# Mutating a minibinder against a Bugula neritina TIR domain protein

The target is a TIR domain-containing protein from Bugula neritina, or possibly one domain of it.

Target sequence: MTYFNWPSLLLRFYQTKIPKEECKAFASHTNEFAPKLIELLSEIKCFNITITSSEINTLPGEMSRLATAKLIAQSGKSVIFVTPDYMKDDVTKFEFELIKLKPVSELLVVTVGISSVSQLDHLPKLLTRLIMDKKHLEWPVGVCSTSAGSQNREGFIKTFVETLSNRSSEVSNWI

The site centres on a helix near the target's N-terminus, where hydrophobic Trp6, Leu9, Leu10 and Phe13 lie beside positively charged Arg12 and Lys17. The preceding loop borders this patch, as do Arg65 and Leu66.

Starting binder, 69 residues long: SNETDAAFLDYFGRLDDLMGLDGLSEYFARVGLKDYVNDLDERAEVASDEELDRIIAAFVPLFERALAQ

A model of the two together, with the target as the first chain:
Amino acid sequence: MTYFNWPSLLLRFYQTKIPKEECKAFASHTNEFAPKLIELLSEIKCFNITITSSEINTLPGEMSRLATAKLIAQSGKSVIFVTPDYMKDDVTKFEFELIKLKPVSELLVVTVGISSVSQLDHLPKLLTRLIMDKKHLEWPVGVCSTSAGSQNREGFIKTFVETLSNRSSEVSNWI
Amino acid sequence: SNETDAAFLDYFGRLDDLMGLDGLSEYFARVGLKDYVNDLDERAEVASDEELDRIIAAFVPLFERALAQ
């Protein structure tokens, strides 16, 4: 299902005209996730990774569809924070139509609040396949003030940063 | 060219602002160009840089016509 027209034209235009920045990632997410993303960005500030999003109130202001396409094409990685309702609005639909055209090696999927297979029924096949094949990260659960919650979050942050910076020692050991 | 690239971005952005991408698609359907422009987009996915430049150049006058509505 196509949620906007001519995604290949836009993505390819920018891919041929601007250099890709390998330390840059574009985050696609619902508005409801934005506060959690802002917290994550503050926790990873010390790492050499730039993460942008079309919805972040504390990052660049509202962006046109052209500006969003430019950022997706310019970014070396794309991160999709998959909530059960990820595909509910036109912004995430538009972003997904562009992101899905990029190599899957540039895509990181982070599930948020996905605990059952039935919650995947309304997601695009690319995302459900990655989740079913365990080729994704899970957003940490638990209260940060507990020991278990703190360790779970630290483990997530380490893997998240390593994956986005192409330091994939854990992933490359699977071969 | 740089001039063609600039026109493409300017016209596409103005059309998105004026009618949205759905509105532009409906315009192309109304004037009988929907299949043609969608085929160009499918070709763009796998086009060489030279082919992509030709596809961009083909869109510019179509976008210009749409703006004249």
């Amino acid at each position: 299902m196509t949620y906007f027209n001519w995604p290949s034209l836009l993505l390819r235009f920018y891919q041929t005209k601007i250099p890709k920045e390998e330390c840059k990632a574009f985050a696609s997410h619902t508005n409801e996730f934005a506060p959690k993303l802002i917290e994550l960005l503050s926790e990873i500030k010390c790492f050499n990774i730039t993460i942008t999003s079309s919805e972040i109130n504390t990052l660049p202001g509202e962006m046109s569809r052209l500006a969003t396409a430019k950022l997706i094409a310019q970014s070396g990685k794309s991160v999709i924070f998959v909530t059960p309702d990820y595909m509910k609005d036109d912004v995430t639909k538009f972003e997904f139509e562009l992101i899905k055209l990029k190599p899957v090696s540039e895509l990181l999927v982070v599930t948020v609040g996905i605990s059952s297979v039935s919650q995947l029924d309304h997601l695009p096949k690319l995302l459900t396949r990655l989740i079913m094949d365990k080729k994704h990260l899970e957003w940490p659960v638990g209260v940060c003030s507990t020991s278990a919650g703190s360790q779970n979050r630290e483990g997530f942050i380490k893997t998240f940063v390593e994956t986005l910076s192409n330091r994939s020692s854990e992933v490359s050991n699977w071969i | 060219s740089n001039e063609t690239d600039a026109a493409f971005l300017d016209y596409f952005g103005r059309l998105d602002d004026l009618m949205g991408l759905d509105g532009l698609s409906e315009y192309f359907a109304r004037v009988g160009l929907k299949d043609y422009v969608n085929d160009l987009d499918e070709r763009a996915e796998v086009a060489s840089d030279e082919e992509l430049d030709r596809i961009i150049a083909a869109f510019v006058p179509l976008f210009e016509r749409a703006l004249a509505q």

Binder helix 1 lays Phe8, Leu9 and Phe12 against the patch, helices 2 and 3 surround target Trp6, and helix 4 adds Leu52, Ile56 and Phe59. Binder Asp5 and Asp53 form salt bridges with target Lys17.

All structures here are modelled, and all binding effects are computed rather than measured. Each step mutates the current lead, meaning the best design so far.

## N38E and V46K

With N38E and V46K, the modelled complex seems about as tightly bound. In binder helix 3, Glu38 trades asparagine's hydrogen bond to target Trp6 for packing on Phe4, while Lys46, like valine, only grazes target Arg12. Gains and losses may cancel, and the starting design remains the lead.

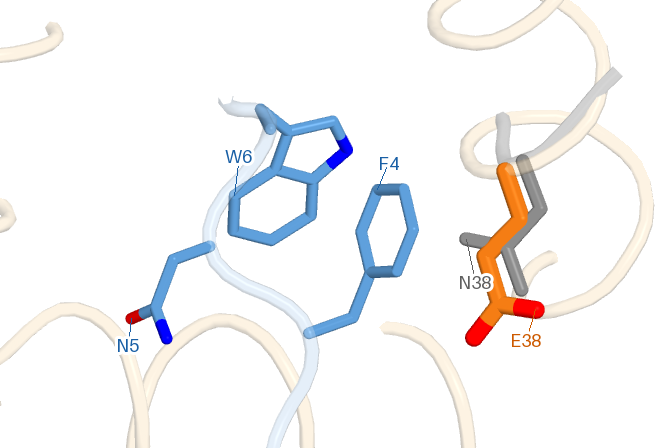
N38E near target Phe4, Asn5 and Trp6, with the old side chain gray, the new one orange and target residues blue. Throughout, dashed lines are the polar contacts of just the one model drawn; a bond that most other predictions lack is treated as absent in the text.

## S25H and D53Y

Grafting S25H and D53Y onto the current lead loosens its predicted grip. In binder helix 2, His25 hydrogen-bonds to target Asn5 but gives up serine's packing on Trp6. In helix 4, tyrosine cannot keep Asp53's salt bridge to target Lys17. Either loss could contribute.

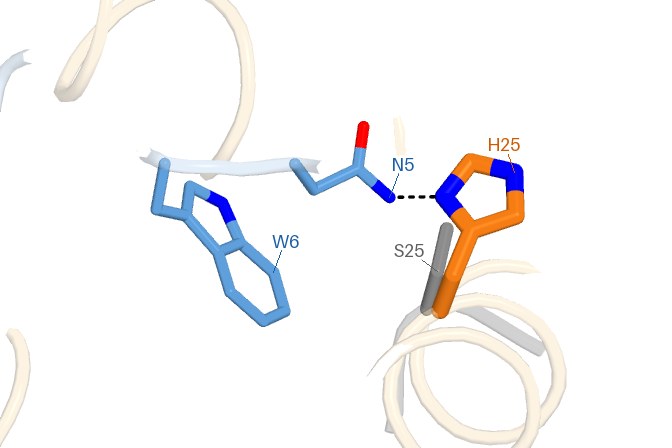
S25H beside target Asn5 and Trp6.

## D22P, A47N and F59M

Upon D22P, A47N and F59M, the complex is predicted to form far less readily. Previously, binder Phe59 rested on target Leu9, the backbone of loop residue Ala47 hydrogen-bonded to target Arg12, and Asp22 made little contact. The variant has no reliable placement, so distortion of helix 2 by proline and loss of aromatic packing are only possible explanations.

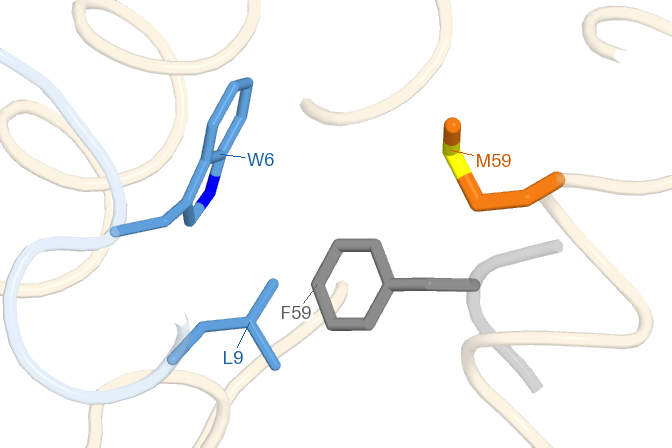
F59M laid onto the earlier design's pose, with target Trp6 and Leu9.

## S25D and N38E

Computed scoring places S25D with N38E above the current lead. Binder position 25 leaves target Trp6 to pack on Tyr3 and Phe4 and hydrogen-bond to the Phe4 backbone. Binder Glu38 again meets Phe4.

Because N38E brings no gain alongside V46K, Asp25 is the likelier contributor, though it is not tested alone. A carboxylate suits a loop's exposed backbone amides. Both mutations carry forward in the new lead.

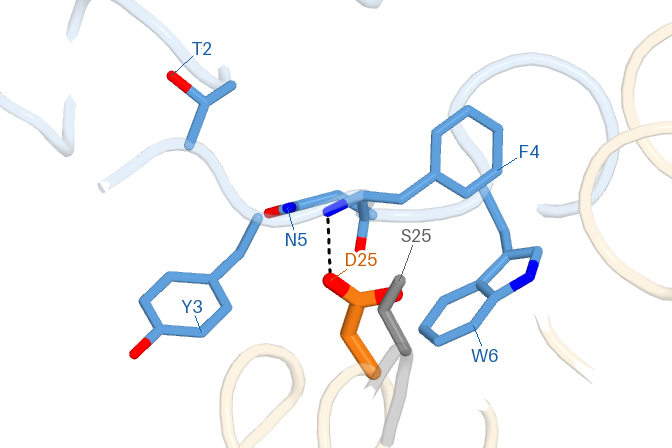
S25D alongside target residues Thr2 through Trp6.

## D25E and V46E

Binding-wise, the D25E and V46E variant is predicted to be severely impaired. Binder Glu25 keeps target Tyr3 and hydrogen-bonds to Asn5 but loses Phe4, suggesting that its extra methylene fits the loop poorly. Position 46 stays peripheral, while binder Asp49 loses a salt bridge to target Arg12.

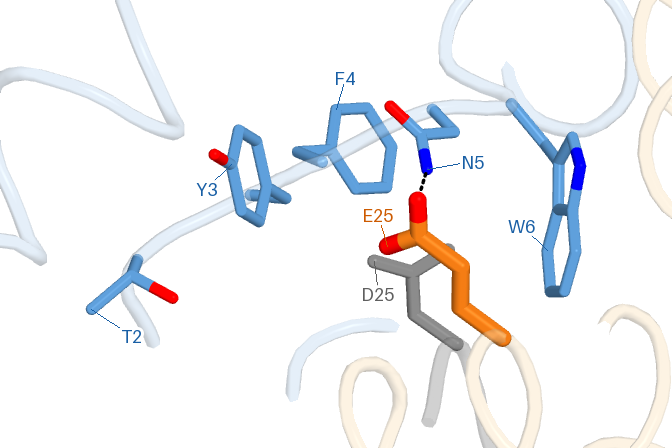
D25E with target Tyr3, Phe4 and Asn5.

## L9R and L21T

With L9R and L21T, the modelled complex seems far more loosely bound. In the lead, binder Leu9 covers target Phe13 and Tyr14, and binder Leu21 meets target Asn5 and Arg65. Neither replacement holds a stable contact, and the binder shifts position. These more polar side chains probably cannot supply the leucines' packing.

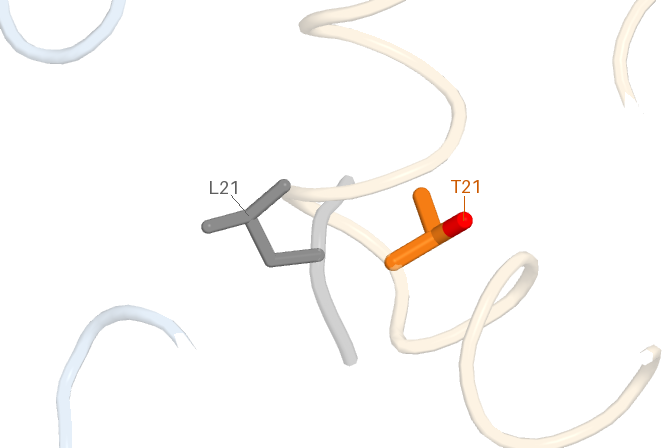
L21T, with the old binder laid onto the new pose.

## D16Q and L52E

Adding D16Q and L52E to the current lead greatly loosens its predicted grip. Binder Asp16 only skirts the target around Arg65, whereas Leu52 lies against target Arg12 and Thr16. No dependable arrangement emerges for the variant. Glutamate near arginine may look attractive, but partly burying a charge could cost more than the pairing returns.

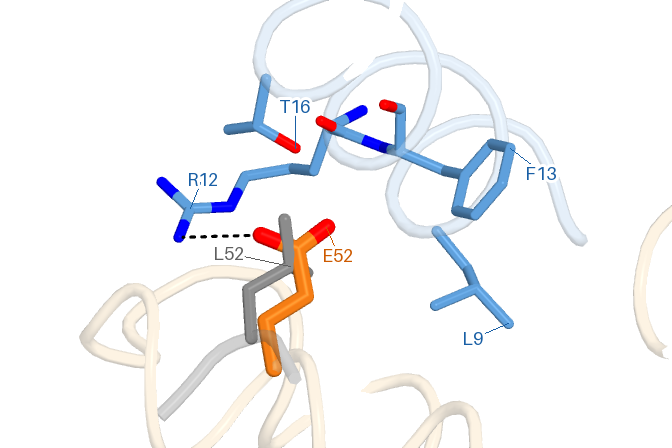
L52E with target Leu9, Arg12, Phe13 and Thr16.

## D22S, F28W and D53Y

Upon D22S, F28W and D53Y, the complex is expected to form much less readily. Binder Ser22 loses aspartate's packing on target Tyr3 and its salt bridge to Arg65, while binder Tyr53 again forfeits target Lys17. In helix 2, Trp28 hardly engages target Trp6, which the smaller phenylalanine does contact. The losses may add up.

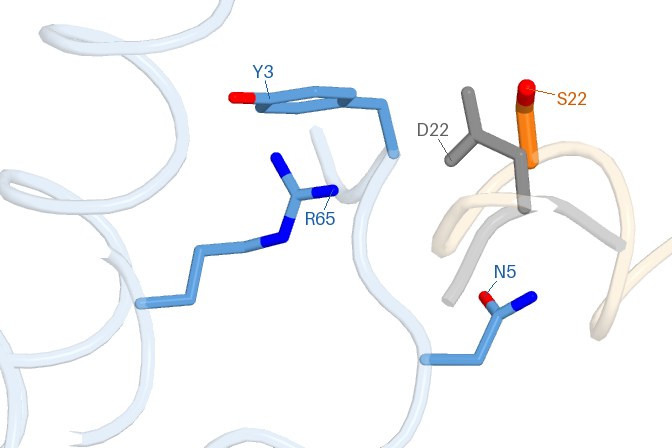
D22S near target Tyr3, Asn5 and Arg65.

## F8I and I55V

Scoring of the modelled F8I and I55V variant puts it far below the current lead. Binder Phe8 spans target Leu9 and Phe13, while Ile55 in helix 4 scarcely reaches the target. The variant cannot be placed with confidence. Losing the ring is a plausible cause, especially as branched isoleucine has a shorter reach.

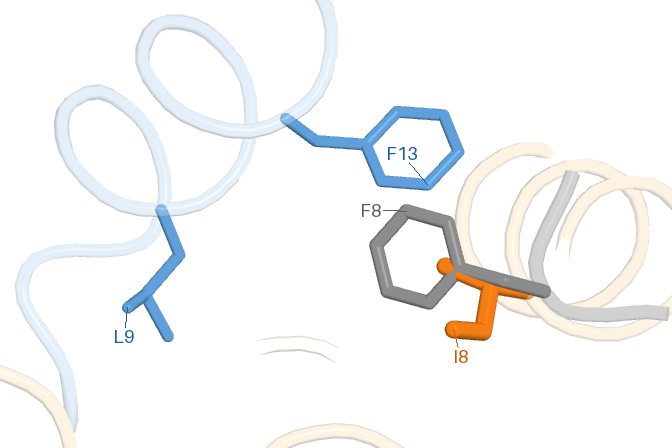
F8I beside target Leu9 and Phe13.

## F28Y, V46R and L52F

Predicted binding of the F28Y, V46R and L52F variant is essentially unchanged. Binder Tyr28 retains target Trp6, and Arg46 remains marginal. Binder Phe52 keeps leucine's partners and adds target Leu9 and Phe13, but binder Phe12 loses target Leu66. Broader contact at one position need not help overall, and these mutations are left behind.

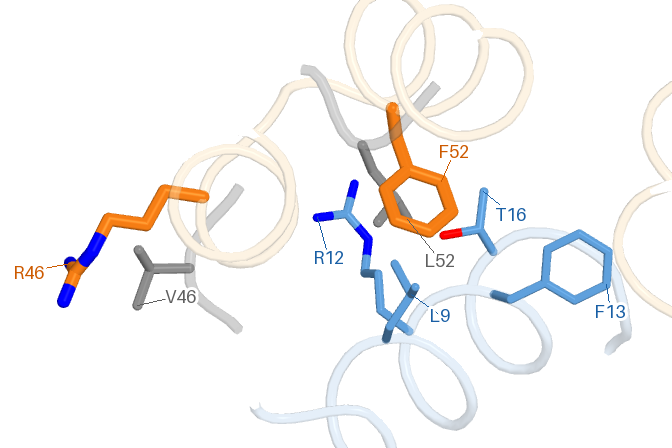
L52F and V46R with target Leu9, Arg12, Phe13 and Thr16.

## D16E and D25S

With D16E and D25S, the predicted complex seems more loosely bound. The longer binder Glu16 now packs on target Ser64 and Arg65 and hydrogen-bonds to the latter's backbone. Ser25, however, surrenders aspartate's hold on target Tyr3 and Phe4, which probably outweighs that gain.

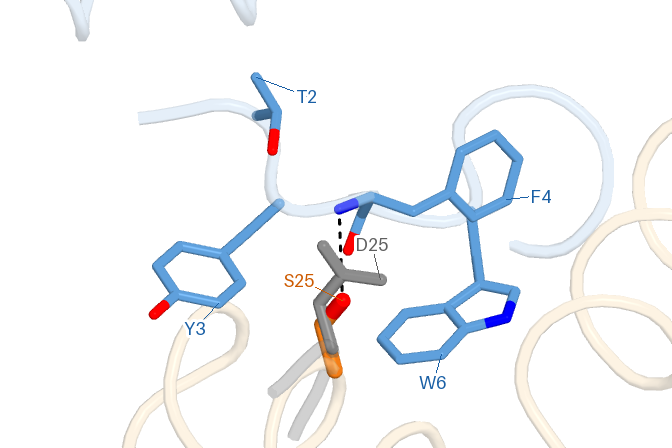
D25S near target Thr2, Tyr3, Phe4 and Trp6.

## F8M, L9I and E26S

Grafting F8M, L9I and E26S onto the current lead sharply weakens its computed grip. In the lead, binder Phe8 and Leu9 share target Phe13, and Glu26 in helix 2 hydrogen-bonds to target Tyr3. Without a trustworthy model of the variant the cause stays open, but helix 1 may need particular shapes as well as hydrophobicity.

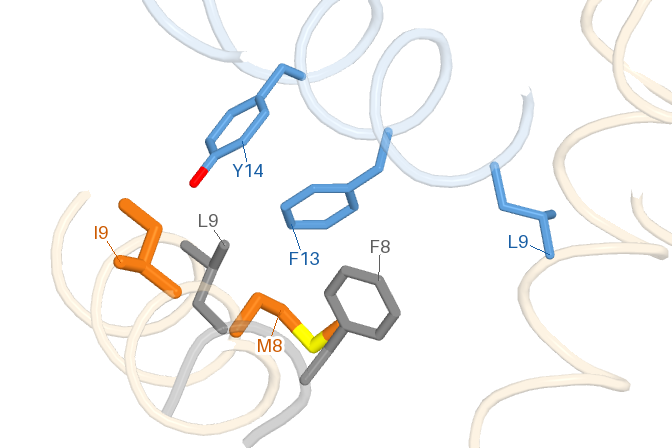
L9I and F8M with target Leu9, Phe13 and Tyr14.

## F12I, I56M and F59L

Upon F12I, I56M and F59L, the complex is predicted to form far less readily. Binder Ile12 keeps target Trp6 and Leu66 but loses Leu10. Binder Leu59 keeps target Leu9 but loses Trp6, and Met56 preserves the contact with target Phe13. The smaller replacements for the phenylalanines appear to underfill the interface.

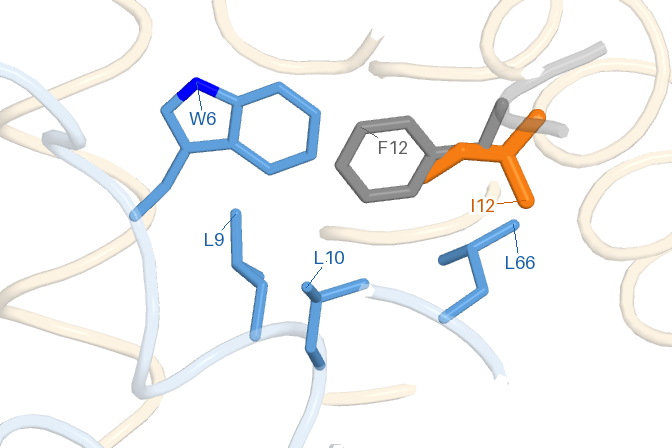
F12I among target Trp6, Leu9, Leu10 and Leu66.

## F12V, D41L and D49Q

Computed scoring places F12V, D41L and D49Q far below the current lead. Binder Val12 loses target Trp6 and Leu10 and merely brushes Leu66. In helix 3, Leu41 still packs but cannot make aspartate's hydrogen bonds to the backbone of target Ser8 and Leu9. In helix 4, Gln49 exchanges a salt bridge with target Arg12 for contact with Thr16. Both packing and polar losses may matter.

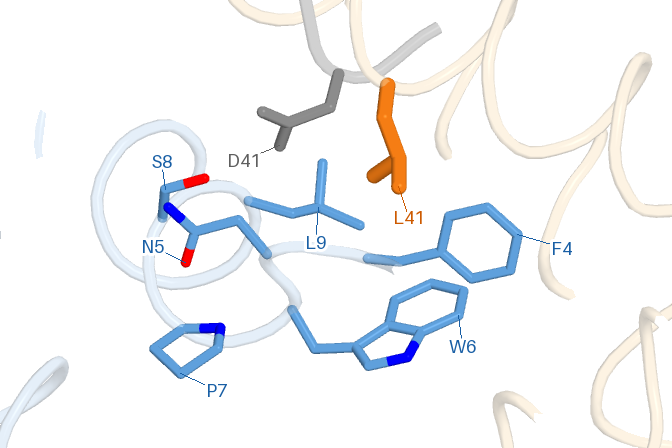
D41L alongside target residues Phe4 through Leu9.

## L9Y and E38F

Binding-wise, the L9Y and E38F variant is expected to be greatly impaired. Bulky rings replace binder Leu9, which sits on target Phe13 and Tyr14, and binder Glu38, which sits on target Phe4. Crowding is conceivable, but there is no convincing bound structure to confirm it.

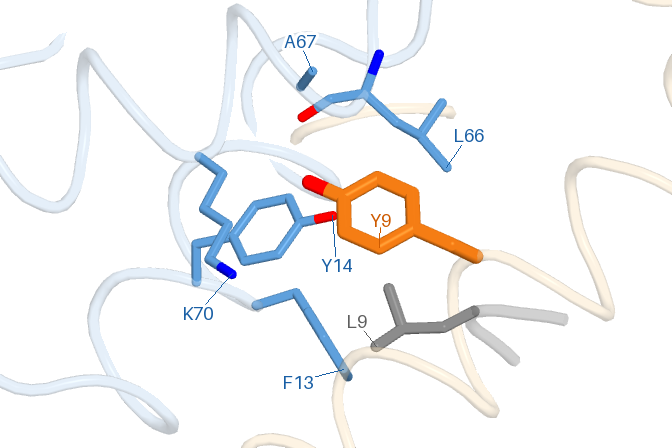
L9Y laid onto the earlier design's pose, near target Phe13, Tyr14 and Leu66.

## L21I, E45L and D53T

With L21I, E45L and D53T, the modelled complex seems less tightly bound. Binder Ile21 swaps target Asn5 for Phe4, and Leu45 in helix 3 retains the backbone hydrogen bond to target Arg12. The likelier costs are that binder Thr53 cannot pair with target Lys17 and that binder Asp25 loses its bond to the target Phe4 backbone.

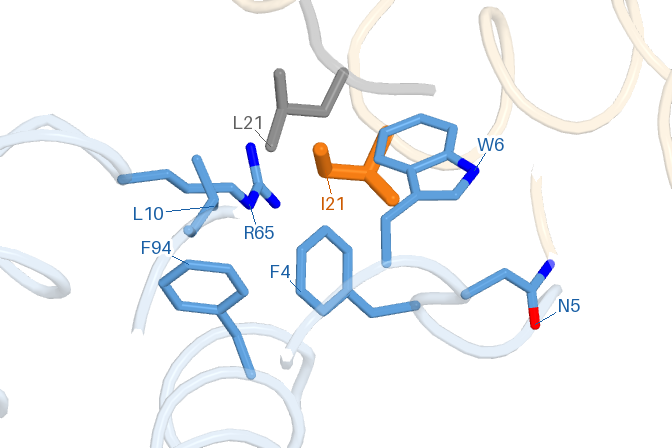
L21I with target Phe4, Asn5, Trp6 and Arg65.

## D25N and A58K

Adding D25N and A58K leaves the current lead's predicted grip about the same. Binder Asn25 replaces aspartate's contacts with hydrogen bonds to target Trp6 and the Thr2 backbone, suggesting that size and hydrogen bonding matter more here than charge. Position 58 in helix 4 has no stable partner before or after. Neither mutation is kept.

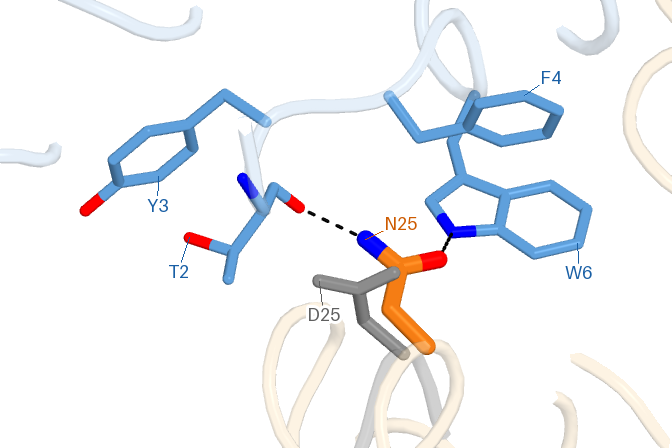
D25N beside target Thr2, Tyr3, Phe4 and Trp6.

## Y36R, E38Q and D41N

Upon Y36R, E38Q and D41N, the complex is predicted to form more readily. In binder helix 3, position 36 still lacks a steady partner, Gln38 keeps target Phe4, and Asn41 retains only target Trp6, losing aspartate's backbone hydrogen bonds. Elsewhere, binder Phe8 gains target Leu10, and binder Asp16 regains its salt bridge with target Arg65.

Contacts at the mutated positions do not explain the improvement. A less negative helix 3 may be easier to bury, but no single mutation can be credited. All three carry forward.

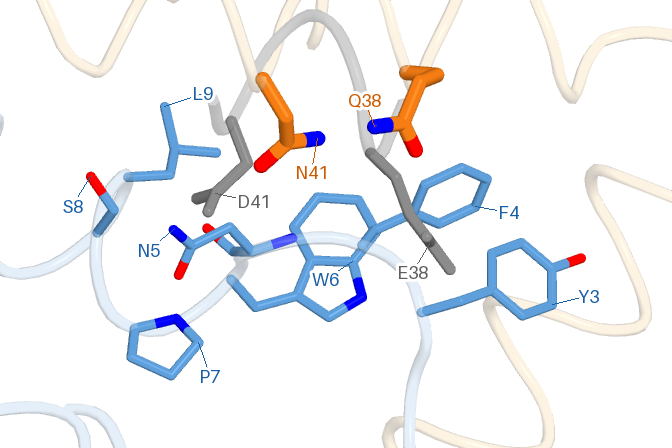
D41N and E38Q alongside target residues Tyr3 through Leu9.

## The final design

This last lead is the best overall, with predicted binding far better than the start. It carries S25D, Y36R, N38Q and D41N.

Final sequence: SNETDAAFLDYFGRLDDLMGLDGLDEYFARVGLKDRVQDLNERAEVASDEELDRIIAAFVPLFERALAQ

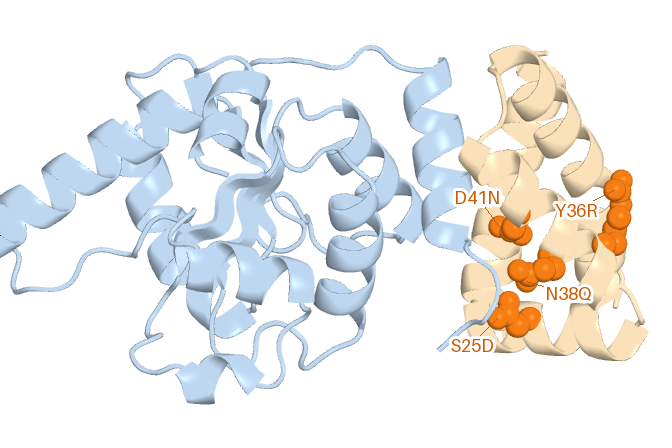
The whole final complex, with the target pale blue, the binder pale orange and side chains that differ from the start as orange spheres.

## What this target wants from a binder

The predictions favor close hydrophobic cover of target Trp6, Leu9, Leu10 and Phe13, supplied by binder Phe8, Phe12, Phe28 and Phe59 together with Leu9, Leu21 and Ile56. Tyrosine at binder position 28 and phenylalanine in place of Leu52 appear tolerated.

Around this core, they favor aspartate or asparagine at binder position 25 to hydrogen-bond with the target's N-terminal loop. They also favor keeping binder Asp53 opposite target Lys17 and binder Asp16 near target Arg65. In helix 3, the preferred combination is neutral amides at 38 and 41 with Arg36.

Changes to avoid in the binder include removing the rings at 8, 12 or 59, replacing Leu9 or Leu21, putting glutamate at 25 or 52, and giving up Asp22 or Asp53. Because every step combines mutations, these preferences for single positions remain inferences.